Interviewer: A phenylalanine on a helix of FliS, the flagellar secretion chaperone, marks the site where this nanobody sits.

The target sequence is MAHASIKKYGQVRASSISEMTPYEQINLIFSNIIGRLAATKGFIERKEIEKKGENISACILLFGALQDALNFDIEQGSEISDNLLALYDYCQRTLTKANLNNDTAAIMEVSSIVKEIKEGWDNIPASERSPAV

The starting nanobody is QLQLVESGGGLVQAGGSMRLSCAASGFVSIRAMSWHRQAPGKQRELVAKINFFLINYDDSVKGRFTISRDNTKNTVYLQMNSLKVEDTAVYYCAALYRTNGKYSLYWGQGTQVTVSS

Predicted starting complex, target first:
Amino acid sequence: MAHASIKKYGQVRASSISEMTPYEQINLIFSNIIGRLAATKGFIERKEIEKKGENISACILLFGALQDALNFDIEQGSEISDNLLALYDYCQRTLTKANLNNDTAAIMEVSSIVKEIKEGWDNIPASERSPAV
Amino acid sequence: QLQLVESGGGLVQAGGSMRLSCAASGFVSIRAMSWHRQAPGKQRELVAKINFFLINYDDSVKGRFTISRDNTKNTVYLQMNSLKVEDTAVYYCAALYRTNGKYSLYWGQGTQVTVSS
């Protein structure tokens, strides 16, 4: 059962990103952040400082990619809600502080926020899909 | 200052292939790069865009065009295969950059692509 799940996950990772819709690509970013934050909580508890820093830095870069995508659309004339940009910024600032303070509660707060965003993202009808509408 | 140098345009037969290049220079933080095109009498439209993790294509070019980026050279490429007369346009490179927390989109000068029947 665990081996089959791992092979299925690996098959999804082997899929070409260029064949995925923008919606599916963003969903993959959310899943990556959630997985890294779960790992980061464990690294903090075990005092694995280097692995903690690496994973927090990766999450901050992934939030940056989400912000870049929204701002690209804004610069192309799209109307995007400021709430989502502010939430990504909050997550980055919160992770920066959590990294300094080894604050697992703050790590899990960011994870909860991303899970909430992802749930909302998963429920958007295909006809209305855009980064922030 | 950001500068974009486009190359690779020209004349090609329908069904043929062509590769465009756009090199970005200047010591700024480039967040994304893209290709757009403007056919005669039409508005400029997005062809493809790429950032760290996200790649998007216009539906009219999916499966025929491939965008890629060489981060070591700050260069974006557009491989155009199975070209159609309808692909005839001026192709523009654009770069999304960030300075002092603010985003801006900078445009290249354009390169002509002409697809003959």

How is each mutant judged?

Designer: Against the template, meaning the best design so far. All structures and binding outcomes here are computed, not measured.

Interviewer: Binder F53, in CDR2, rests against target I29. I need predicted binding at least as good as the template's. Does F53->L clear that bar?

Designer: No, it falls short. The mutant has no reliable pose, so there are no new contacts to read. Leucine is still hydrophobic, which suggests that a greasy side chain alone is not enough here.

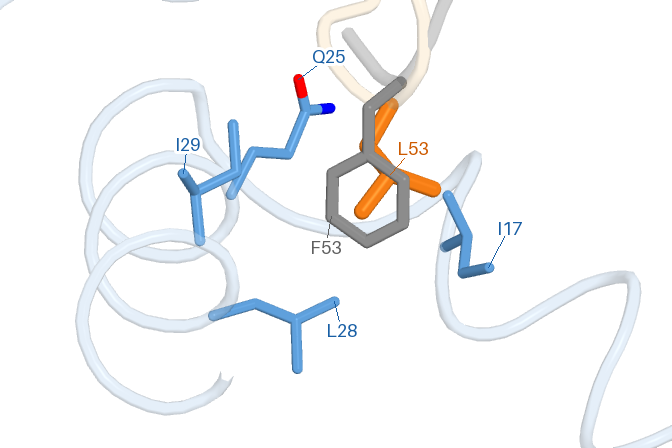
F53->L near target I17, Q25, L28 and I29, with the old side chain gray, the new one orange and target residues blue. Throughout, dashed lines are the polar contacts of just the one model drawn; the text counts only contacts that most of the models share.

Interviewer: Binder S34, in CDR1, lies against target F72. Is S34->G predicted to bind worse than the template?

Designer: Yes, worse, and its placement is uncertain. Glycine has no side chain and loosens the backbone, so it probably gives the target's ring less support.

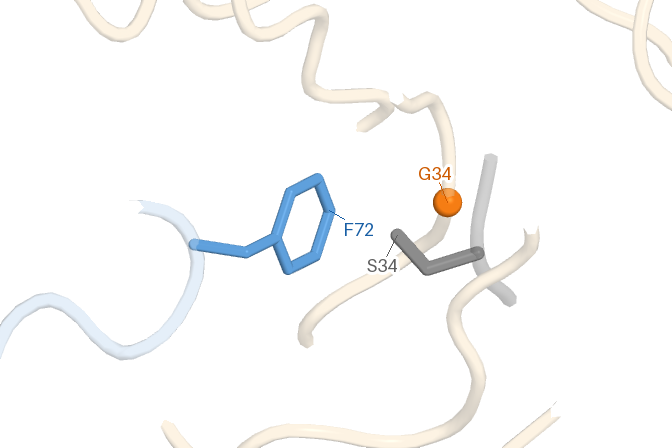
S34->G beside target F72.

Interviewer: Back to binder F53 and its contact with target I29. Which better describes F53->V, a stronger predicted binder or a weaker one?

Designer: A stronger one, and it becomes the template. V53 keeps target I29 and also meets L62 and A65. Since leucine does not help, the likely advantage is shape: valine is short and branches next to the backbone, which may seat it better in this hydrophobic patch.

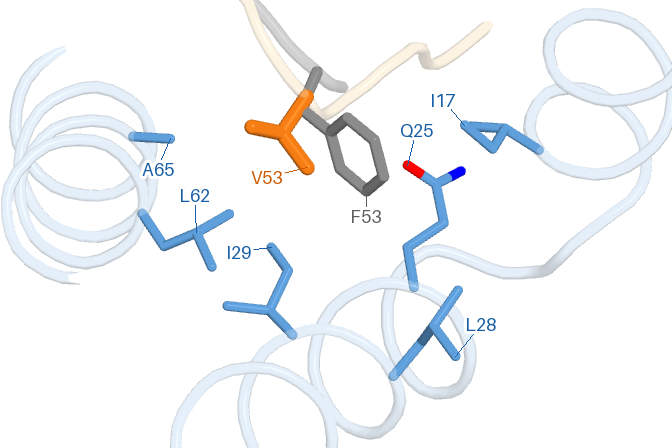
F53->V among target I17, Q25, L28, I29, L62 and A65.

Interviewer: With V53 in place, binder S34 still touches target F72. Would S34->G now strengthen the modelled grip?

Designer: No, it weakens it. G34 only grazes F72, and the pose shifts. Binder H36 and A94 come against that ring, and binder K49 hydrogen-bonds to the backbone of target A69. These additions apparently fail to repay the loss of serine's fit, so new contacts need not mean a better design.

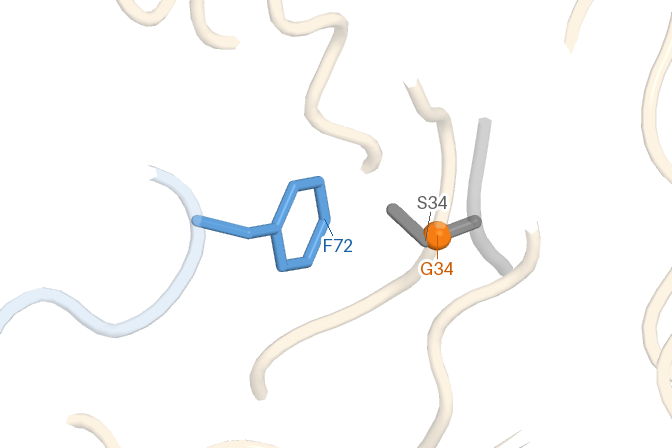
S34->G in the V53 template, with target F72.

Interviewer: Binder L105, in CDR3, also leans on target F72. Is L105->T expected to be a stronger or weaker binder?

Designer: Much weaker, with no dependable pose. Threonine is shorter and more polar than leucine, so it probably cannot cover the aromatic ring as well.

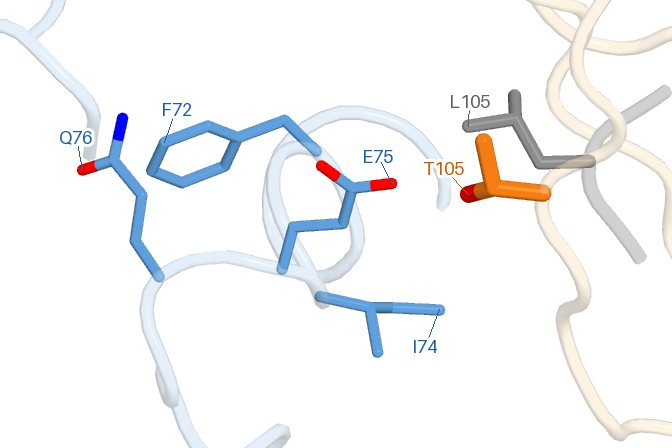
L105->T near target F72, I74, E75 and Q76.

Interviewer: Binder Y103, in CDR3, hydrogen-bonds to target D68 and lies against both D68 and N71. Does Y103->R at least match the template's predicted binding?

Designer: No, it falls far short, and no clear docking emerges. Arginine might seem a natural partner for aspartate, but its flexible chain likely cannot replace a flat ring that packs while holding a hydroxyl in position.

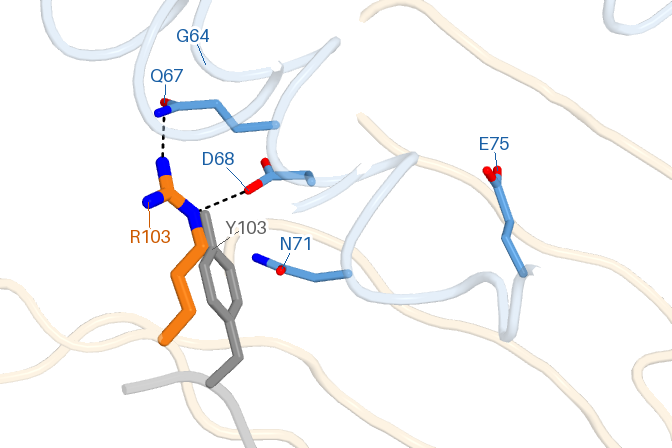
Y103->R with target G64, Q67, D68, N71 and E75.

Interviewer: Binder L96, in CDR3, contacts target D68 and F72. Is L96->H worse in the predictions?

Designer: Yes, far worse, and the pose is unresolved. Histidine puts a rigid, polar ring where leucine offers hydrocarbon. I suspect it fits poorly beside F72 and buries nitrogens without suitable partners.

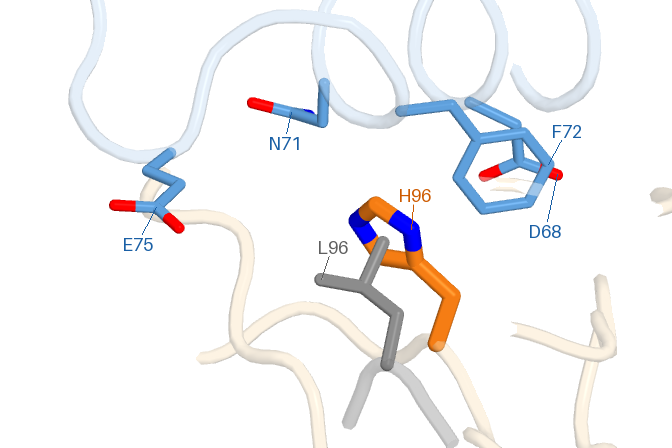
L96->H beside target D68, N71, F72 and E75.

Interviewer: Binder R31, in CDR1, presses against target D68 and forms a salt bridge with it. Is R31->S better described as a stronger or a weaker predicted binder?

Designer: A much weaker one, with no trustworthy placement. Serine has neither the reach nor the positive charge of arginine, so loss of the salt bridge is the likely cause.

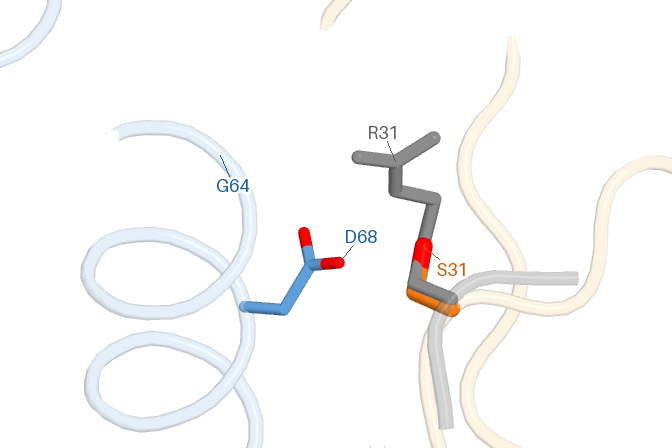
R31->S near target G64 and D68.

Interviewer: Binder K49, in CDR2, lies along target F72 and makes a salt bridge to D73. Would K49->T tighten the computed grip?

Designer: No, it weakens it greatly, and the bound arrangement is uncertain. Lysine seems to do two jobs, with its hydrocarbon stem against the ring and its charged tip at the aspartate. Threonine, short and neutral, is poorly suited to either.

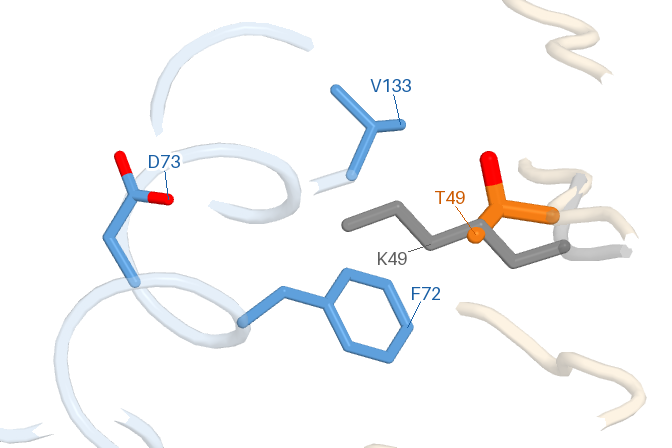
K49->T with target F72, D73 and V133.

Interviewer: Binder N56, in CDR2, only brushes target P22 and Q25 in this template. Does N56->E come out stronger or weaker?

Designer: Weaker, by prediction. E56 settles against target P22, but binder V53 loses its contact with target A65. The longer, charged side chain may nudge CDR2 away from its best fit.

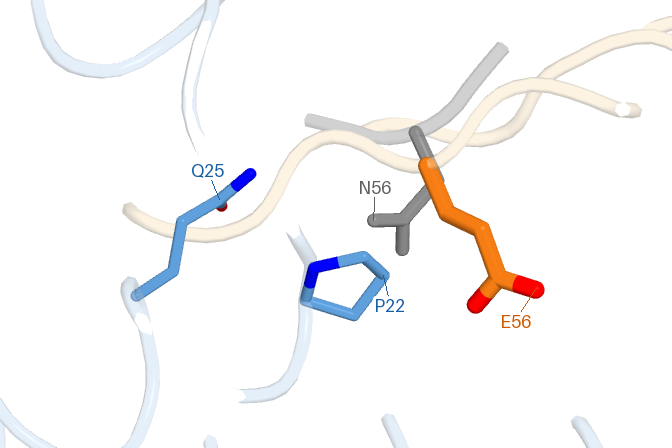
N56->E next to target P22 and Q25.

Interviewer: Binder S29, in CDR1, makes no consistent contact with the target. Does S29->D meet the template's standard for predicted binding?

Designer: Yes, and far surpasses it, so the template now carries D29 with V53. D29 has no lasting target contact either, and the contacts do not explain the gain. Aspartate might help shape the loop that presents binder R31, but that is conjecture.

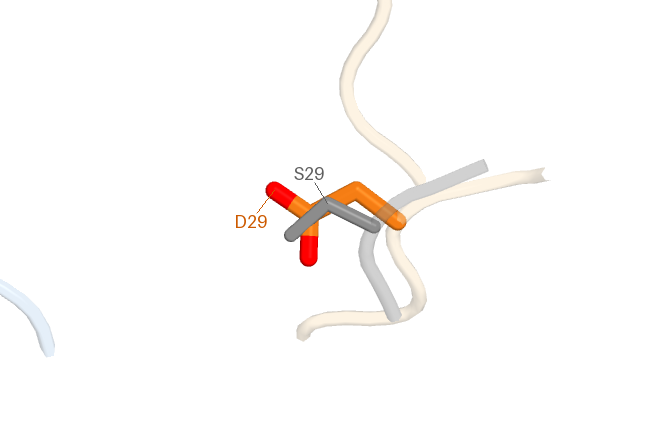
S29->D, with no target residue close enough to be drawn.

Interviewer: Binder F52, in CDR2, sits against target L61 and A65. Is F52->A a worse binder in the predictions?

Designer: No, it's better, and A52 joins D29 and V53 in the template. The alanine merely skims target L61, so the design improves while this position touches less. Perhaps the bulky ring crowds the helix, and removing it lets the rest of CDR2 settle.

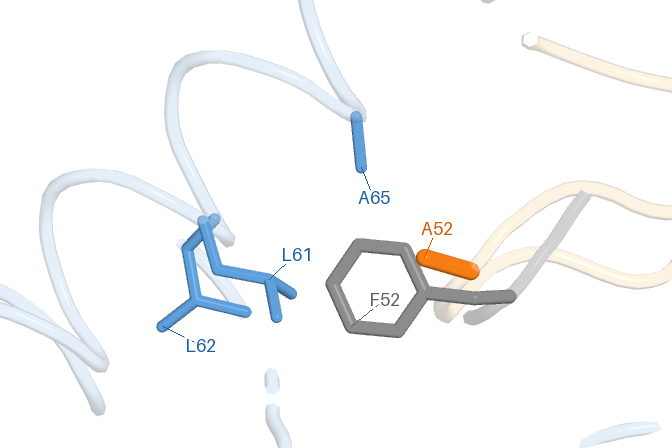
F52->A facing target L61, L62 and A65.

Interviewer: Binder Y103 still hydrogen-bonds to target D68 and rests on D68 and N71. Which describes Y103->Q, stronger or weaker?

Designer: A far weaker predicted binder. Q103 keeps the contact with N71 but loses both the packing and the hydrogen bond at D68. Glutamine and arginine can each donate hydrogen bonds, so tyrosine's advantage probably lies in its ring and where that ring places the donor.

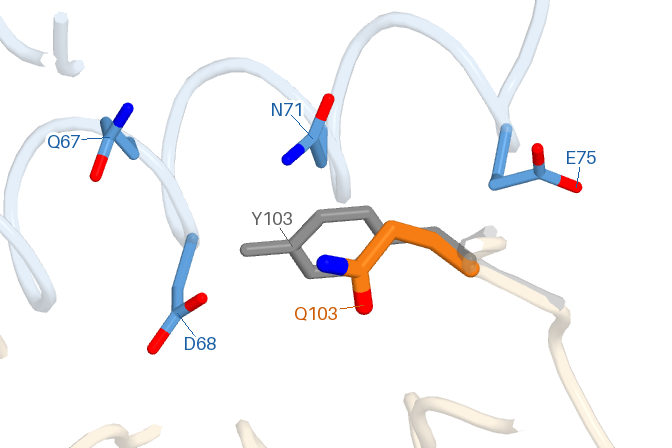
Y103->Q near target Q67, D68, N71 and E75.

Interviewer: In the present template, binder N56 rests on target P22. Would N56->E strengthen the modelled grip here?

Designer: No, it weakens it again. E56 keeps P22, but binder framework residue K62 loses contact with target E19. In both backgrounds this swap costs a contact elsewhere, suggesting that glutamate's length or charge disturbs how the binder sits.

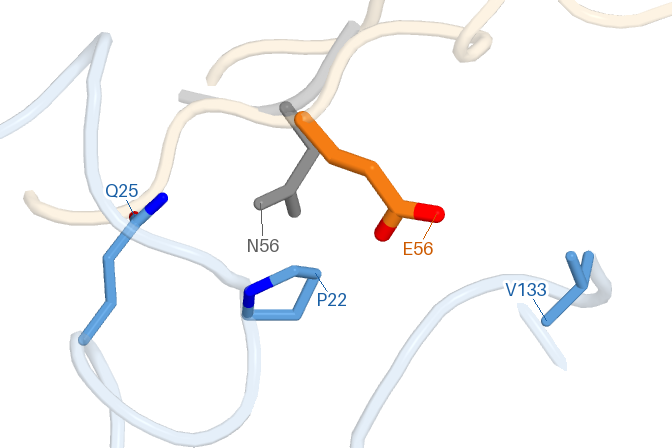
N56->E with target P22, Q25 and V133.

Interviewer: Binder R31 retains its packing and salt bridge with target D68. Is R31->I computed to bind more strongly or more weakly?

Designer: Far more weakly. The nanobody takes a different pose, with I31 against target V12 and A14. Isoleucine cannot pair with aspartate, and the move suggests that the salt bridge helps set the binder's orientation.

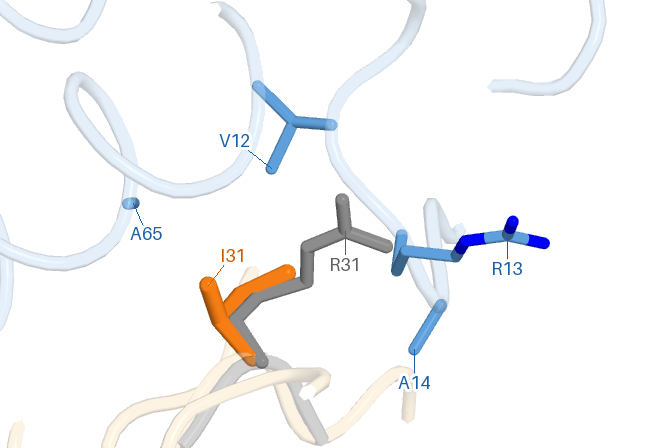
R31->I near target V12, R13, A14 and A65, with the old binder laid onto the new pose.

Interviewer: What about R31->Y, replacing the same binder arginine at target D68? Does its predicted binding reach the template's level?

Designer: No, it falls well below, with no convincing pose. Tyrosine is long and can hydrogen-bond, but it is neutral. Small, hydrophobic and aromatic replacements all lose heavily here, which points to a need for positive charge with enough reach.

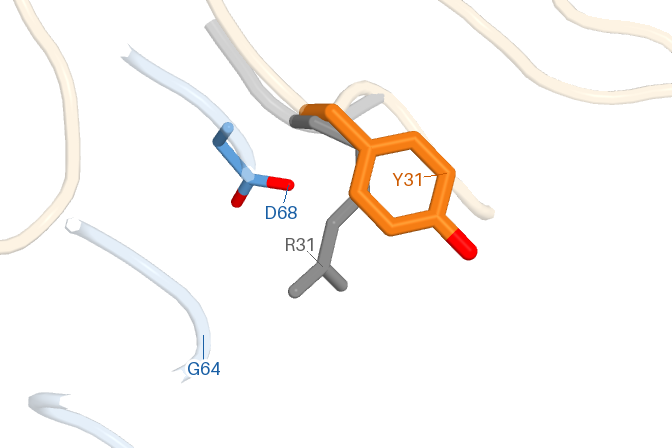
R31->Y near target G64 and D68, with the mutant laid onto the earlier design's pose.

Interviewer: Binder S34 remains against target F72. Is S34->W expected to bind worse than the template?

Designer: Yes, far worse, and it cannot be placed with confidence. Stacking two rings sounds attractive, but there is probably no room for tryptophan. Taken with glycine, this suggests the position needs a side chain, and a small one.

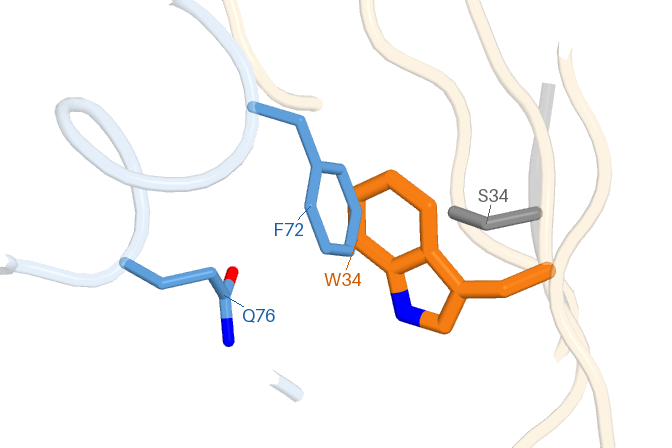
S34->W beside target F72 and Q76.

Interviewer: Which design is best overall?

Designer: The one carrying S29->D/F52->A/F53->V. It is predicted to bind far better than the start, and its interface is modelled with confidence.

Its sequence is QLQLVESGGGLVQAGGSMRLSCAASGFVDIRAMSWHRQAPGKQRELVAKINAVLINYDDSVKGRFTISRDNTKNTVYLQMNSLKVEDTAVYYCAALYRTNGKYSLYWGQGTQVTVSS

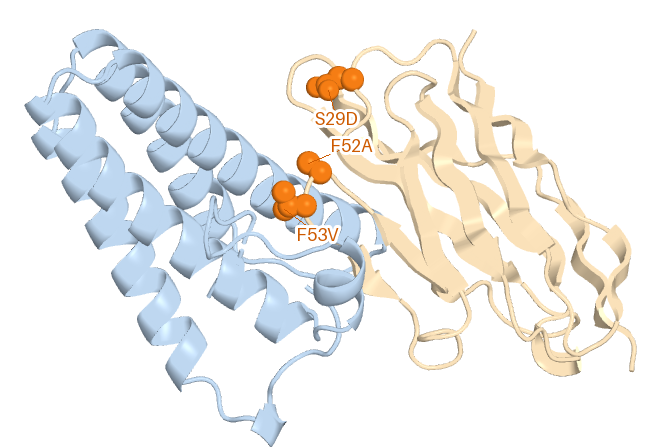
The whole final complex, with the target pale blue, the binder pale orange and the side chains changed by S29->D/F52->A/F53->V as orange spheres.

Interviewer: So what does this target want from a binder?

Designer: The predictions favor a close surround for target F72, built from binder S34, L46, K49, L96 and L105. That means leucines at 96 and 105, a small serine at 34, and a lysine at 49 that also pairs with target D73. At target D68, they favor a salt bridge from binder R31 together with the ring and hydroxyl of binder Y103.

Along the hydrophobic patch around target L61, L62 and A65, they prefer compact binder side chains, alanine at 52 and valine at 53. Nearby, binder L54 covers target Q25, I26 and I29, binder N51 hydrogen-bonds to the backbone of target A65, and the backbone of binder I55 bonds to target Q25, though no mutant tests these. Aspartate is favored at binder position 29 despite having no stable target contact.

On the binder, the predictions argue against neutral replacements for R31 or K49, polar ones for L96 or L105, and giving up the Y103 ring. They also disfavor glycine or tryptophan at 34, leucine at 53 and glutamate at 56.